# Designing an antibody Fv against a PaREP1 family protein

The target was a PaREP1 family protein from Sulfolobaceae.

Target sequence: METLNESKKEFYTYFISTSKFYYDLSNTVNSPIVVCEMLYEAINAGIKLLSYYFSLQDKPRTEVVKELSSILGDWVEYYWNLGLTLHYDCYLSGNVDEDDIPLYENQVKDFISRVEEVVFG

Starting Fv, numbered sequentially along each chain: VH: QVQLVQSGAEVKKPGASVKVSCKASGYTIEYNNMNWMRQAPGQGLEWMGWILQAMDTITYADKFQGRVTFTLDTSISTAYMELSRLRSDDTAVYYCARVSPAYFGALAYWGQGTLVTVSS VL: DVVMTQSPLSLPVTLGQPASISCRSSQSLVFTDDDDMLHWYLQKPGQSPQLLIYLASNRLSGVPDRFSGSGSGTDFTLKISRVEAEDVGVYYCMQNLNGPYTFGQGTKLEIK

Predicted complex (target, then binder):
Amino acid sequence: METLNESKKEFYTYFISTSKFYYDLSNTVNSPIVVCEMLYEAINAGIKLLSYYFSLQDKPRTEVVKELSSILGDWVEYYWNLGLTLHYDCYLSGNVDEDDIPLYENQVKDFISRVEEVVFG
Amino acid sequence: QVQLVQSGAEVKKPGASVKVSCKASGYTIEYNNMNWMRQAPGQGLEWMGWILQAMDTITYADKFQGRVTFTLDTSISTAYMELSRLRSDDTAVYYCARVSPAYFGALAYWGQGTLVTVSS
Amino acid sequence: DVVMTQSPLSLPVTLGQPASISCRSSQSLVFTDDDDMLHWYLQKPGQSPQLLIYLASNRLSGVPDRFSGSGSGTDFTLKISRVEAEDVGVYYCMQNLNGPYTFGQGTKLEIK
Repeated sequence: METLNESKKEFYTYFISTSKFYYDLSNTVNSPIVVCEMLYEAINAGIKLLSYYFSLQDKPRTEVVKELSSILGDWVEYYWNLGLTLHYDCYLSGNVDEDDIPLYENQVKDFISRVEEVVFG
Repeated sequence: QVQLVQSGAEVKKPGASVKVSCKASGYTIEYNNMNWMRQAPGQGLEWMGWILQAMDTITYADKFQGRVTFTLDTSISTAYMELSRLRSDDTAVYYCARVSPAYFGALAYWGQGTLVTVSS
Repeated sequence: DVVMTQSPLSLPVTLGQPASISCRSSQSLVFTDDDDMLHWYLQKPGQSPQLLIYLASNRLSGVPDRFSGSGSGTDFTLKISRVEAEDVGVYYCMQNLNGPYTFGQGTKLEIK
């Protein structure tokens, strides 16, 4: 686990706060496809945070996710693949089962908790 | 509604190859994990591997490494599994299945299966 | 590879009686404190497998409440409180925490 200095703590706090903001916003929205996109943005912000934390920010996203998974475990890839479904199937294509929305919300909450533990630990 | 429709039954001789198709509707195959399983007559399920094109990921179970190839044709929303150098013990029903991210990657949607018979 | 071991492999049951199927993994399947990456499938005669229970204990919509899953870590159980004729088939546990993904050998449930 990398030791944080004050400037890095402020930078990382911005990203985790952004992730939490989108998650919280998703709970106030009644449109299923908007909920999906908010949840996707929460995941995206968390992956960005991890990419900066591990100095992977200049690499393509697919490479970032694979490298993070090798470092942290398959949970990174599981949650990023959820993000792909939220963005491409739910938001962009409208293919969503509304009964799945609470399940997606629970998974994103767990993702944010895992990211927070990695960075701020 | 997710649907997976597979190609029809095939009879092959030892040493040949077979290519099973799996046509998907109700979701985008390039952004979703597609798994392949088989089931020999009277036997249990065996995982063969998976493909996720959006992540450039293809994983083959070790048993099939070197004999199996997974591909996608996204223009017709179809996944393919090709198994080469067939043996009589490759006789099985082959299944495609889509994972569900809502259920932590459980295999929620299955094709109807394709019987491949390998006999001389 | 994670080895999944089911018992019994054959389960004849009198109609209306309970049934219990055990699944043991060679490695812990814990994903989170509350979630184990263990899923149960039913393959009815002549059909494709169908998902019944995900994450050890969660029933899919439309699965009757006489089905229940329990367990954690390495030891899991599927119970049917009152077996009906439509429950006949082969039950599989499956793990997807670590590749290669693996199934138990199957438990064939029959009405005696």

All structures and effects on binding described here were predicted by a computer model, and none was measured.

## Round 1: VH L52H and VL T32E

VH L52, in CDR-H2, grazed target N81, while VL T32, in CDR-L1, lay at the edge of target D110 and R114. Together, the changes were predicted to be strongly damaging, and the starting Fv remained the parent sequence.

The variant could not be placed on the target with confidence. Glutamate may have been repelled by target D110, but its effect could not be separated from that of the histidine.

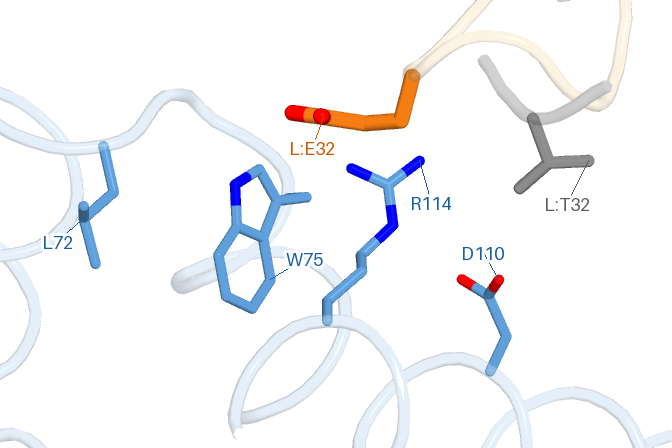
VL T32E laid onto the parent's pose, with the old side chain in gray, the new one in orange, and target L72, W75, D110 and R114 in blue. Only one of the repeated predictions is pictured each time, with dashes for its possible hydrogen bonds; the description keeps to bonds found in a majority of the models.

## Round 2: VH A102S

In CDR-H3, VH A102 nestled against target D100 and Y104, and its backbone formed a hydrogen bond with target Q107. Serine was predicted to do substantial damage and was not kept.

No reliable bound structure emerged. Serine adds only a hydroxyl, which suggests that this spot was either tight or unable to repay the cost of taking a polar group out of water.

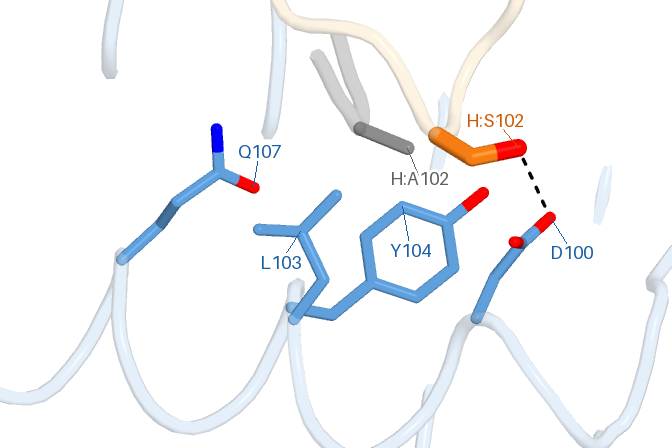
VH A102S beside target D100, L103, Y104 and Q107.

## Round 3: VH D56P and VL Y54I

VH D56, in CDR-H2, made a backbone hydrogen bond to target K66, and the framework residue VL Y54 brushed target L103. The prediction for this pair was severely damaging, so the parent sequence stood.

The binding geometry became uncertain. Proline restricts the backbone and could have bent the loop away from target K66, although losing the VL aromatic ring may also have mattered.

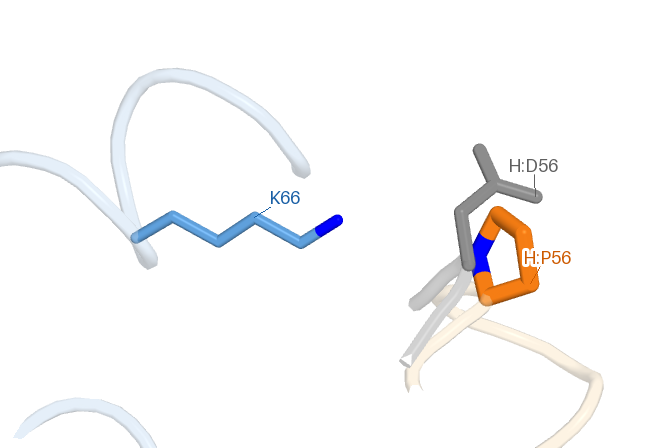
VH D56P next to target K66.

## Round 4: VH M55D

VH M55 reached from CDR-H2 into a patch formed by target T62, V65, K66 and W80, with a backbone hydrogen bond to K66. Aspartate was dropped after being predicted to be highly damaging.

There was no dependable pose to inspect. A short, charged side chain probably could not cover the greasy valine and tryptophan surfaces as methionine had, even with a lysine nearby.

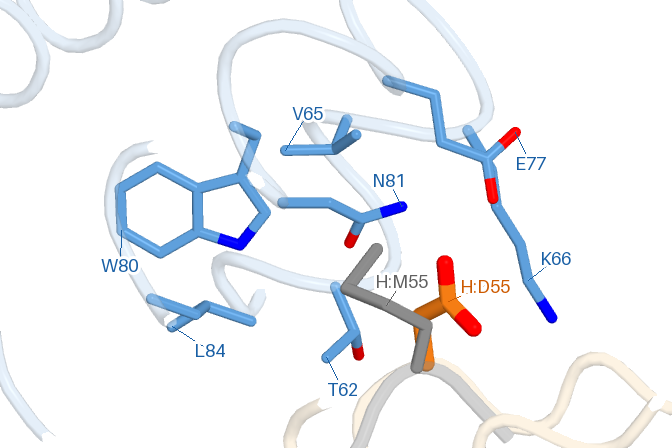
VH M55D among target T62, V65, K66, E77, W80, N81 and L84.

## Round 5: VH F104G

The ring of VH F104, in CDR-H3, rested against target Q107. Removing it was predicted to be very damaging to this parent sequence, which kept its phenylalanine.

The model found no convincing placement. Glycine both removes packing surface and loosens the backbone, perhaps more than this interface could absorb.

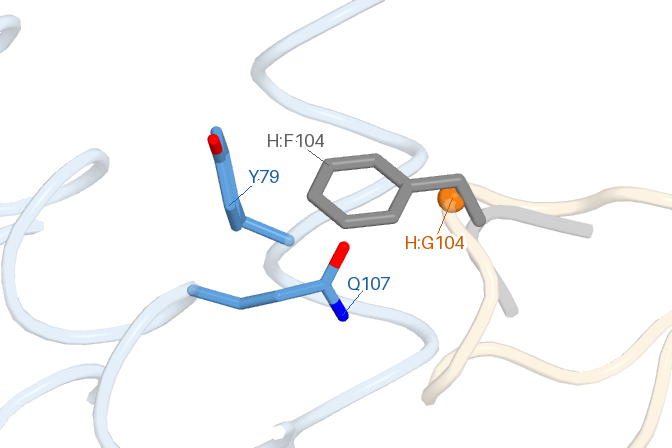
VH F104G with target Y79 and Q107.

## Round 6: VH A102W and VL F31Y

VH A102 sat against target D100 and Y104. VL F31, in CDR-L1, met the aromatic cluster of target W75, Y78 and Y79 and made a backbone hydrogen bond to target R114. Enlarging both residues was predicted to be heavily damaging, and neither change was retained.

The new contacts could not be assigned reliably. Tryptophan may have overfilled the alanine's space, consistent with the serine result, but the hydroxyl added at VL 31 was another possible cause.

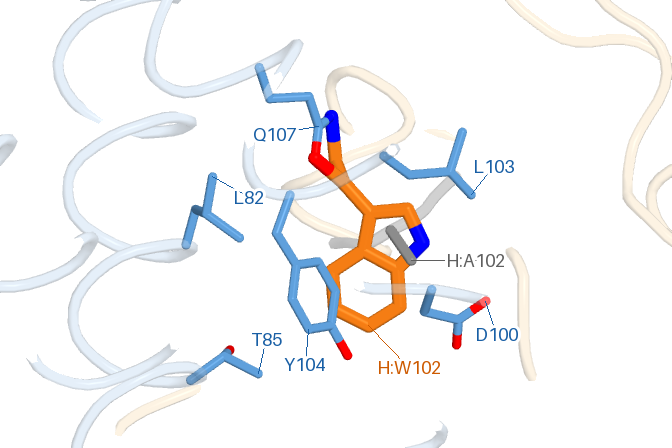
VH A102W amid target L82, T85, D100, L103, Y104 and Q107.

## Round 7: VH N32Y and VH F104G

VH N32, in CDR-H1, formed hydrogen bonds with target T85 and D89, while VH F104 leaned on target Q107. This combination came out as strongly damaging in the prediction, leaving the parent sequence unchanged.

No trustworthy complex was obtained. Because VH F104G alone had already caused a large drop in this background, the round revealed little about the tyrosine.

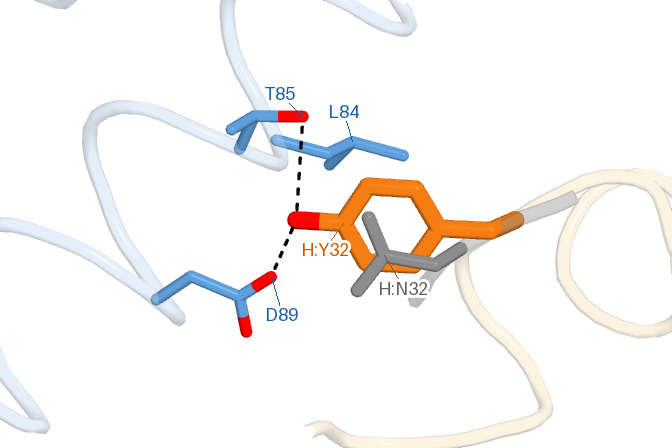
VH N32Y near target L84, T85 and D89.

## Round 8: VH N32K

Lysine replaced the same asparagine, the hydrogen-bonding partner of target T85 and D89. The change was predicted to be damaging, though less dramatically than the preceding ones, and was set aside.

The pose was too uncertain to show a salt bridge with target D89. Despite its complementary charge, lysine may have been too long to reproduce the amide's hydrogen bonds.

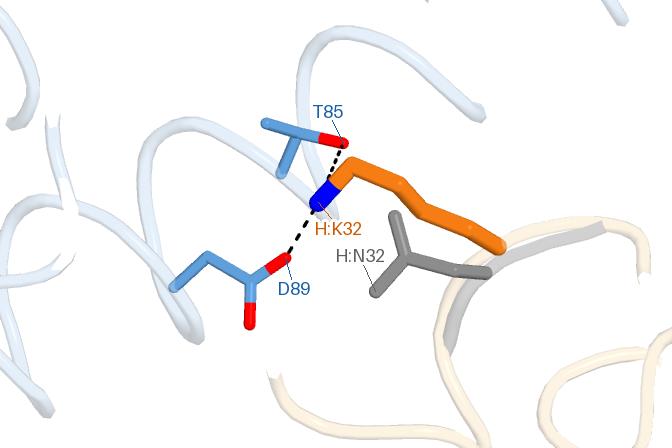
VH N32K alongside target T85 and D89.

## Round 9: VH P101M

VH P101, in CDR-H3, touched target L82 and T85 and made a backbone hydrogen bond to target Q107. Methionine was predicted to be highly advantageous, and this variant became the parent sequence.

VH M101 preserved those contacts and also reached target Y78 and N81. Its long, flexible side chain probably filled space along the helix that the compact proline ring had left empty.

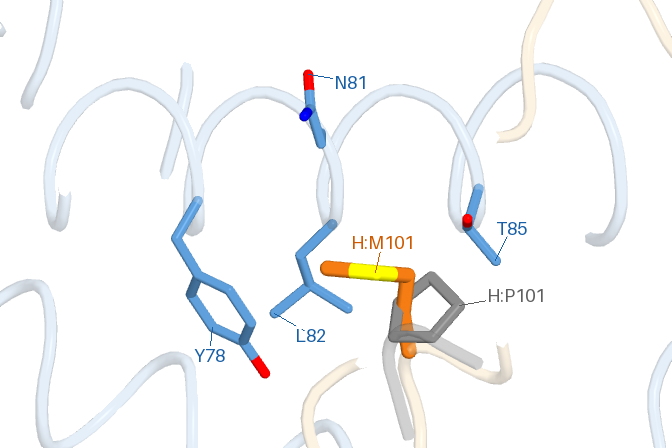
VH P101M against target Y78, N81, L82 and T85.

## Round 10: VH A54T and VH R98W

VH A54, in CDR-H2, made only glancing contact with target T62 and L84. VH R98, in CDR-H3, formed a salt bridge with target D89. Relative to the new parent sequence, the pair was predicted to be severely damaging, and it went no further.

The variant lacked a credible binding mode. Tryptophan cannot form that salt bridge, a plausible source of the loss, though crowding by the branched threonine could not be excluded.

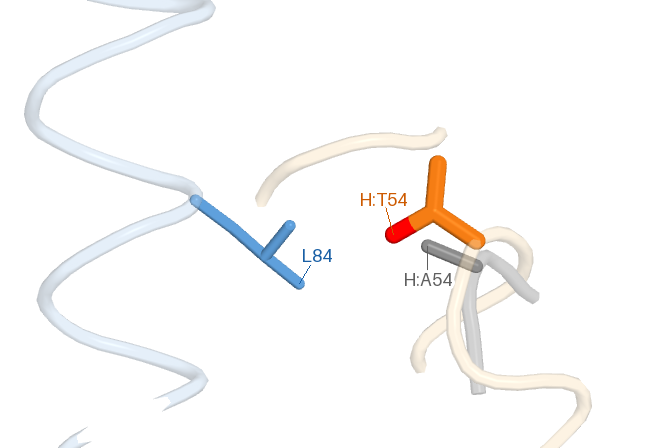
VH A54T beside target L84.

## Round 11: VH N33P and VL Y54F

VH N33, in CDR-H1, only just reached target N81, and VL Y54 skimmed target L103. The two changes were predicted to be advantageous, and both joined VH M101 in the parent sequence.

VL F54 now packed against target L103, and VL T32 settled against target D110, whereas VH P33 had no persistent target contact. Losing the hydroxyl may have suited the nonpolar leucine, and proline may have steadied its loop. Neither change was tested alone, so the credit could not be divided.

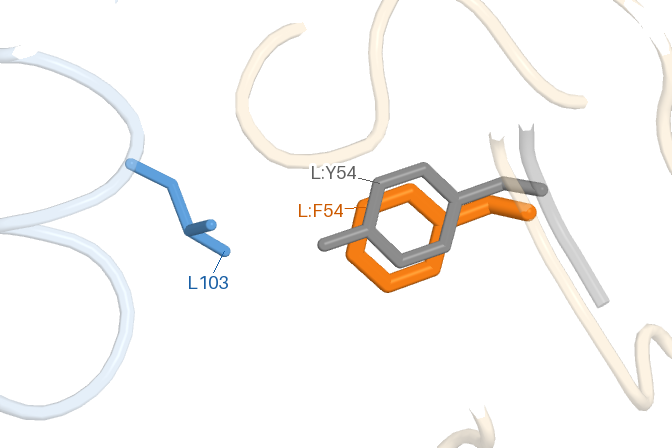
VL Y54F next to target L103.

## Round 12: VH M101L

VH M101 spanned target Y78, N81, L82 and T85, with a backbone hydrogen bond to target Q107. Leucine was predicted to be very damaging, so methionine stayed.

VH L101 kept most of these contacts and added a backbone hydrogen bond to target Y78, but no longer packed against T85. Elsewhere, VH M55 gained contact with target L84 and VH F104 with target Y78. Meanwhile, VL F31 lost its packing against target Y78, and VH G26 lost a backbone hydrogen bond to target N95. The shorter, branched side chain seemingly shifted how the Fv sat, suggesting that shape mattered here as well as hydrophobicity.

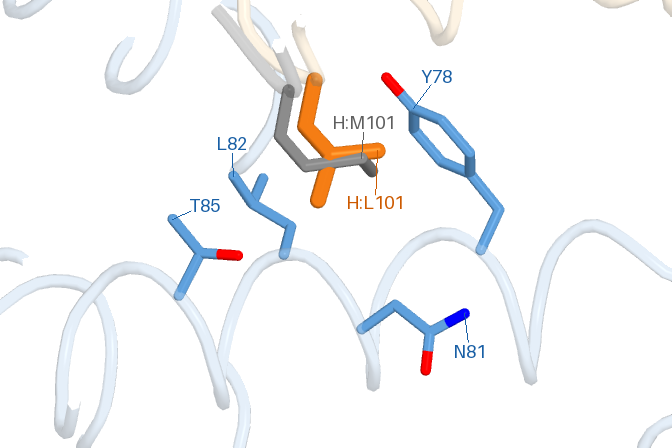
VH M101L with target Y78, N81, L82 and T85.

## Round 13: VH Y31R

VH Y31, in CDR-H1, lay against target Y88. A strongly damaging effect was predicted for arginine, and the parent sequence retained its tyrosine.

The complex could no longer be modelled with confidence. A flexible, charged side chain was probably a poor substitute for the contact between two aromatic residues.

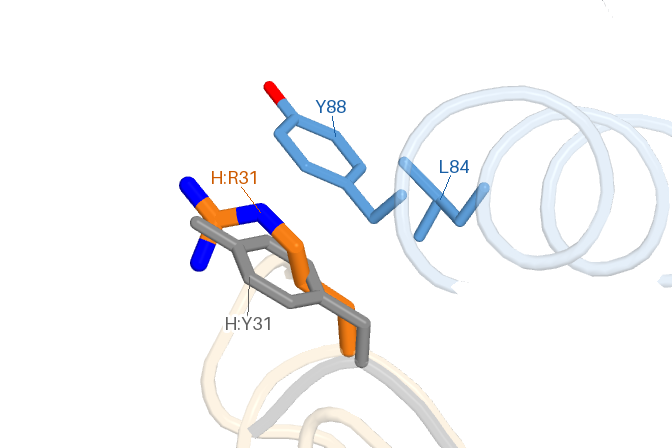
VH Y31R near target L84 and Y88.

## Round 14: VH F104G

VH F104 still rested against target Q107, now in a parent sequence carrying VH P33, VH M101 and VL F54. This time glycine was predicted to be advantageous, and it was carried forward.

VH G104 made only a faint contact with target Y78, which did not explain the gain. The same change had been very damaging in round 5, so its predicted effect depended on the rest of the sequence. With more packing supplied elsewhere, the ring may have become dispensable, and removing it may have let CDR-H3 settle more comfortably.

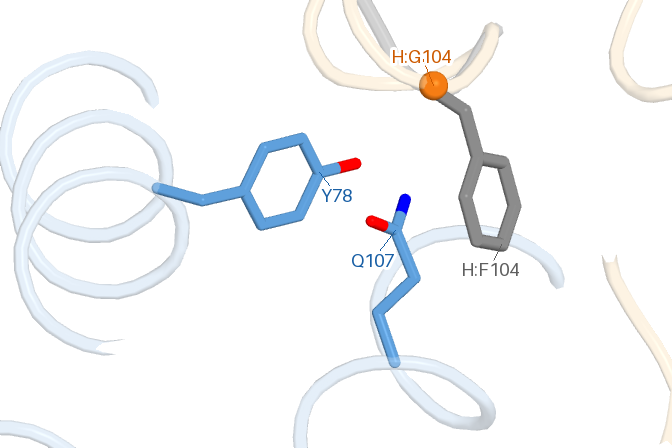
VH F104G beside target Y78 and Q107.

## The design with VH N33P, P101M and F104G and VL Y54F

The round 14 variant was the best overall. It was predicted to be far better than the starting Fv, and its interface was modelled with confidence.

Final sequence: VH: QVQLVQSGAEVKKPGASVKVSCKASGYTIEYNPMNWMRQAPGQGLEWMGWILQAMDTITYADKFQGRVTFTLDTSISTAYMELSRLRSDDTAVYYCARVSMAYGGALAYWGQGTLVTVSS VL: DVVMTQSPLSLPVTLGQPASISCRSSQSLVFTDDDDMLHWYLQKPGQSPQLLIFLASNRLSGVPDRFSGSGSGTDFTLKISRVEAEDVGVYYCMQNLNGPYTFGQGTKLEIK

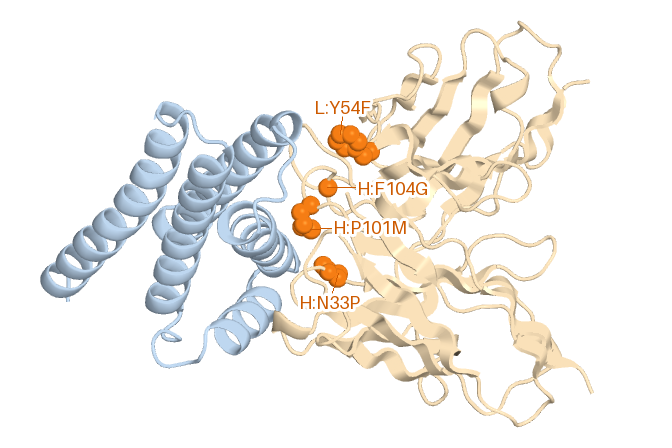
The final complex, with the target in pale blue, the Fv in pale orange, and side chains that differ from the start as orange spheres.

## What this target wants from a binder

The predictions favored nonpolar and aromatic side chains spread across the target's helices. Methionine at VH 101 covered target Y78, N81, L82 and T85 and did much better than proline or leucine. A second methionine, at VH 55, covered target T62, V65 and W80, while a small alanine at VH 102 fitted against target D100, L103 and Y104.

Around them, VH Y31 met target Y88, VL F31 met target W75, Y78 and Y79, and VH Y103 and VL F54 shared target L103. Backbone hydrogen bonds reached target K66, N95, Q107 and R114. The starting contacts of VH N32 and R98 with target D89 were not evident in the final interface, although no variant replacing either residue was favored.

The predictions argued against aspartate at VH 55, arginine at VH 31, lysine at VH 32, leucine at VH 101 and even the small hydroxyl of serine at VH 102. They favored glycine at VH 104 only once VH P33, VH M101 and VL F54 were in place.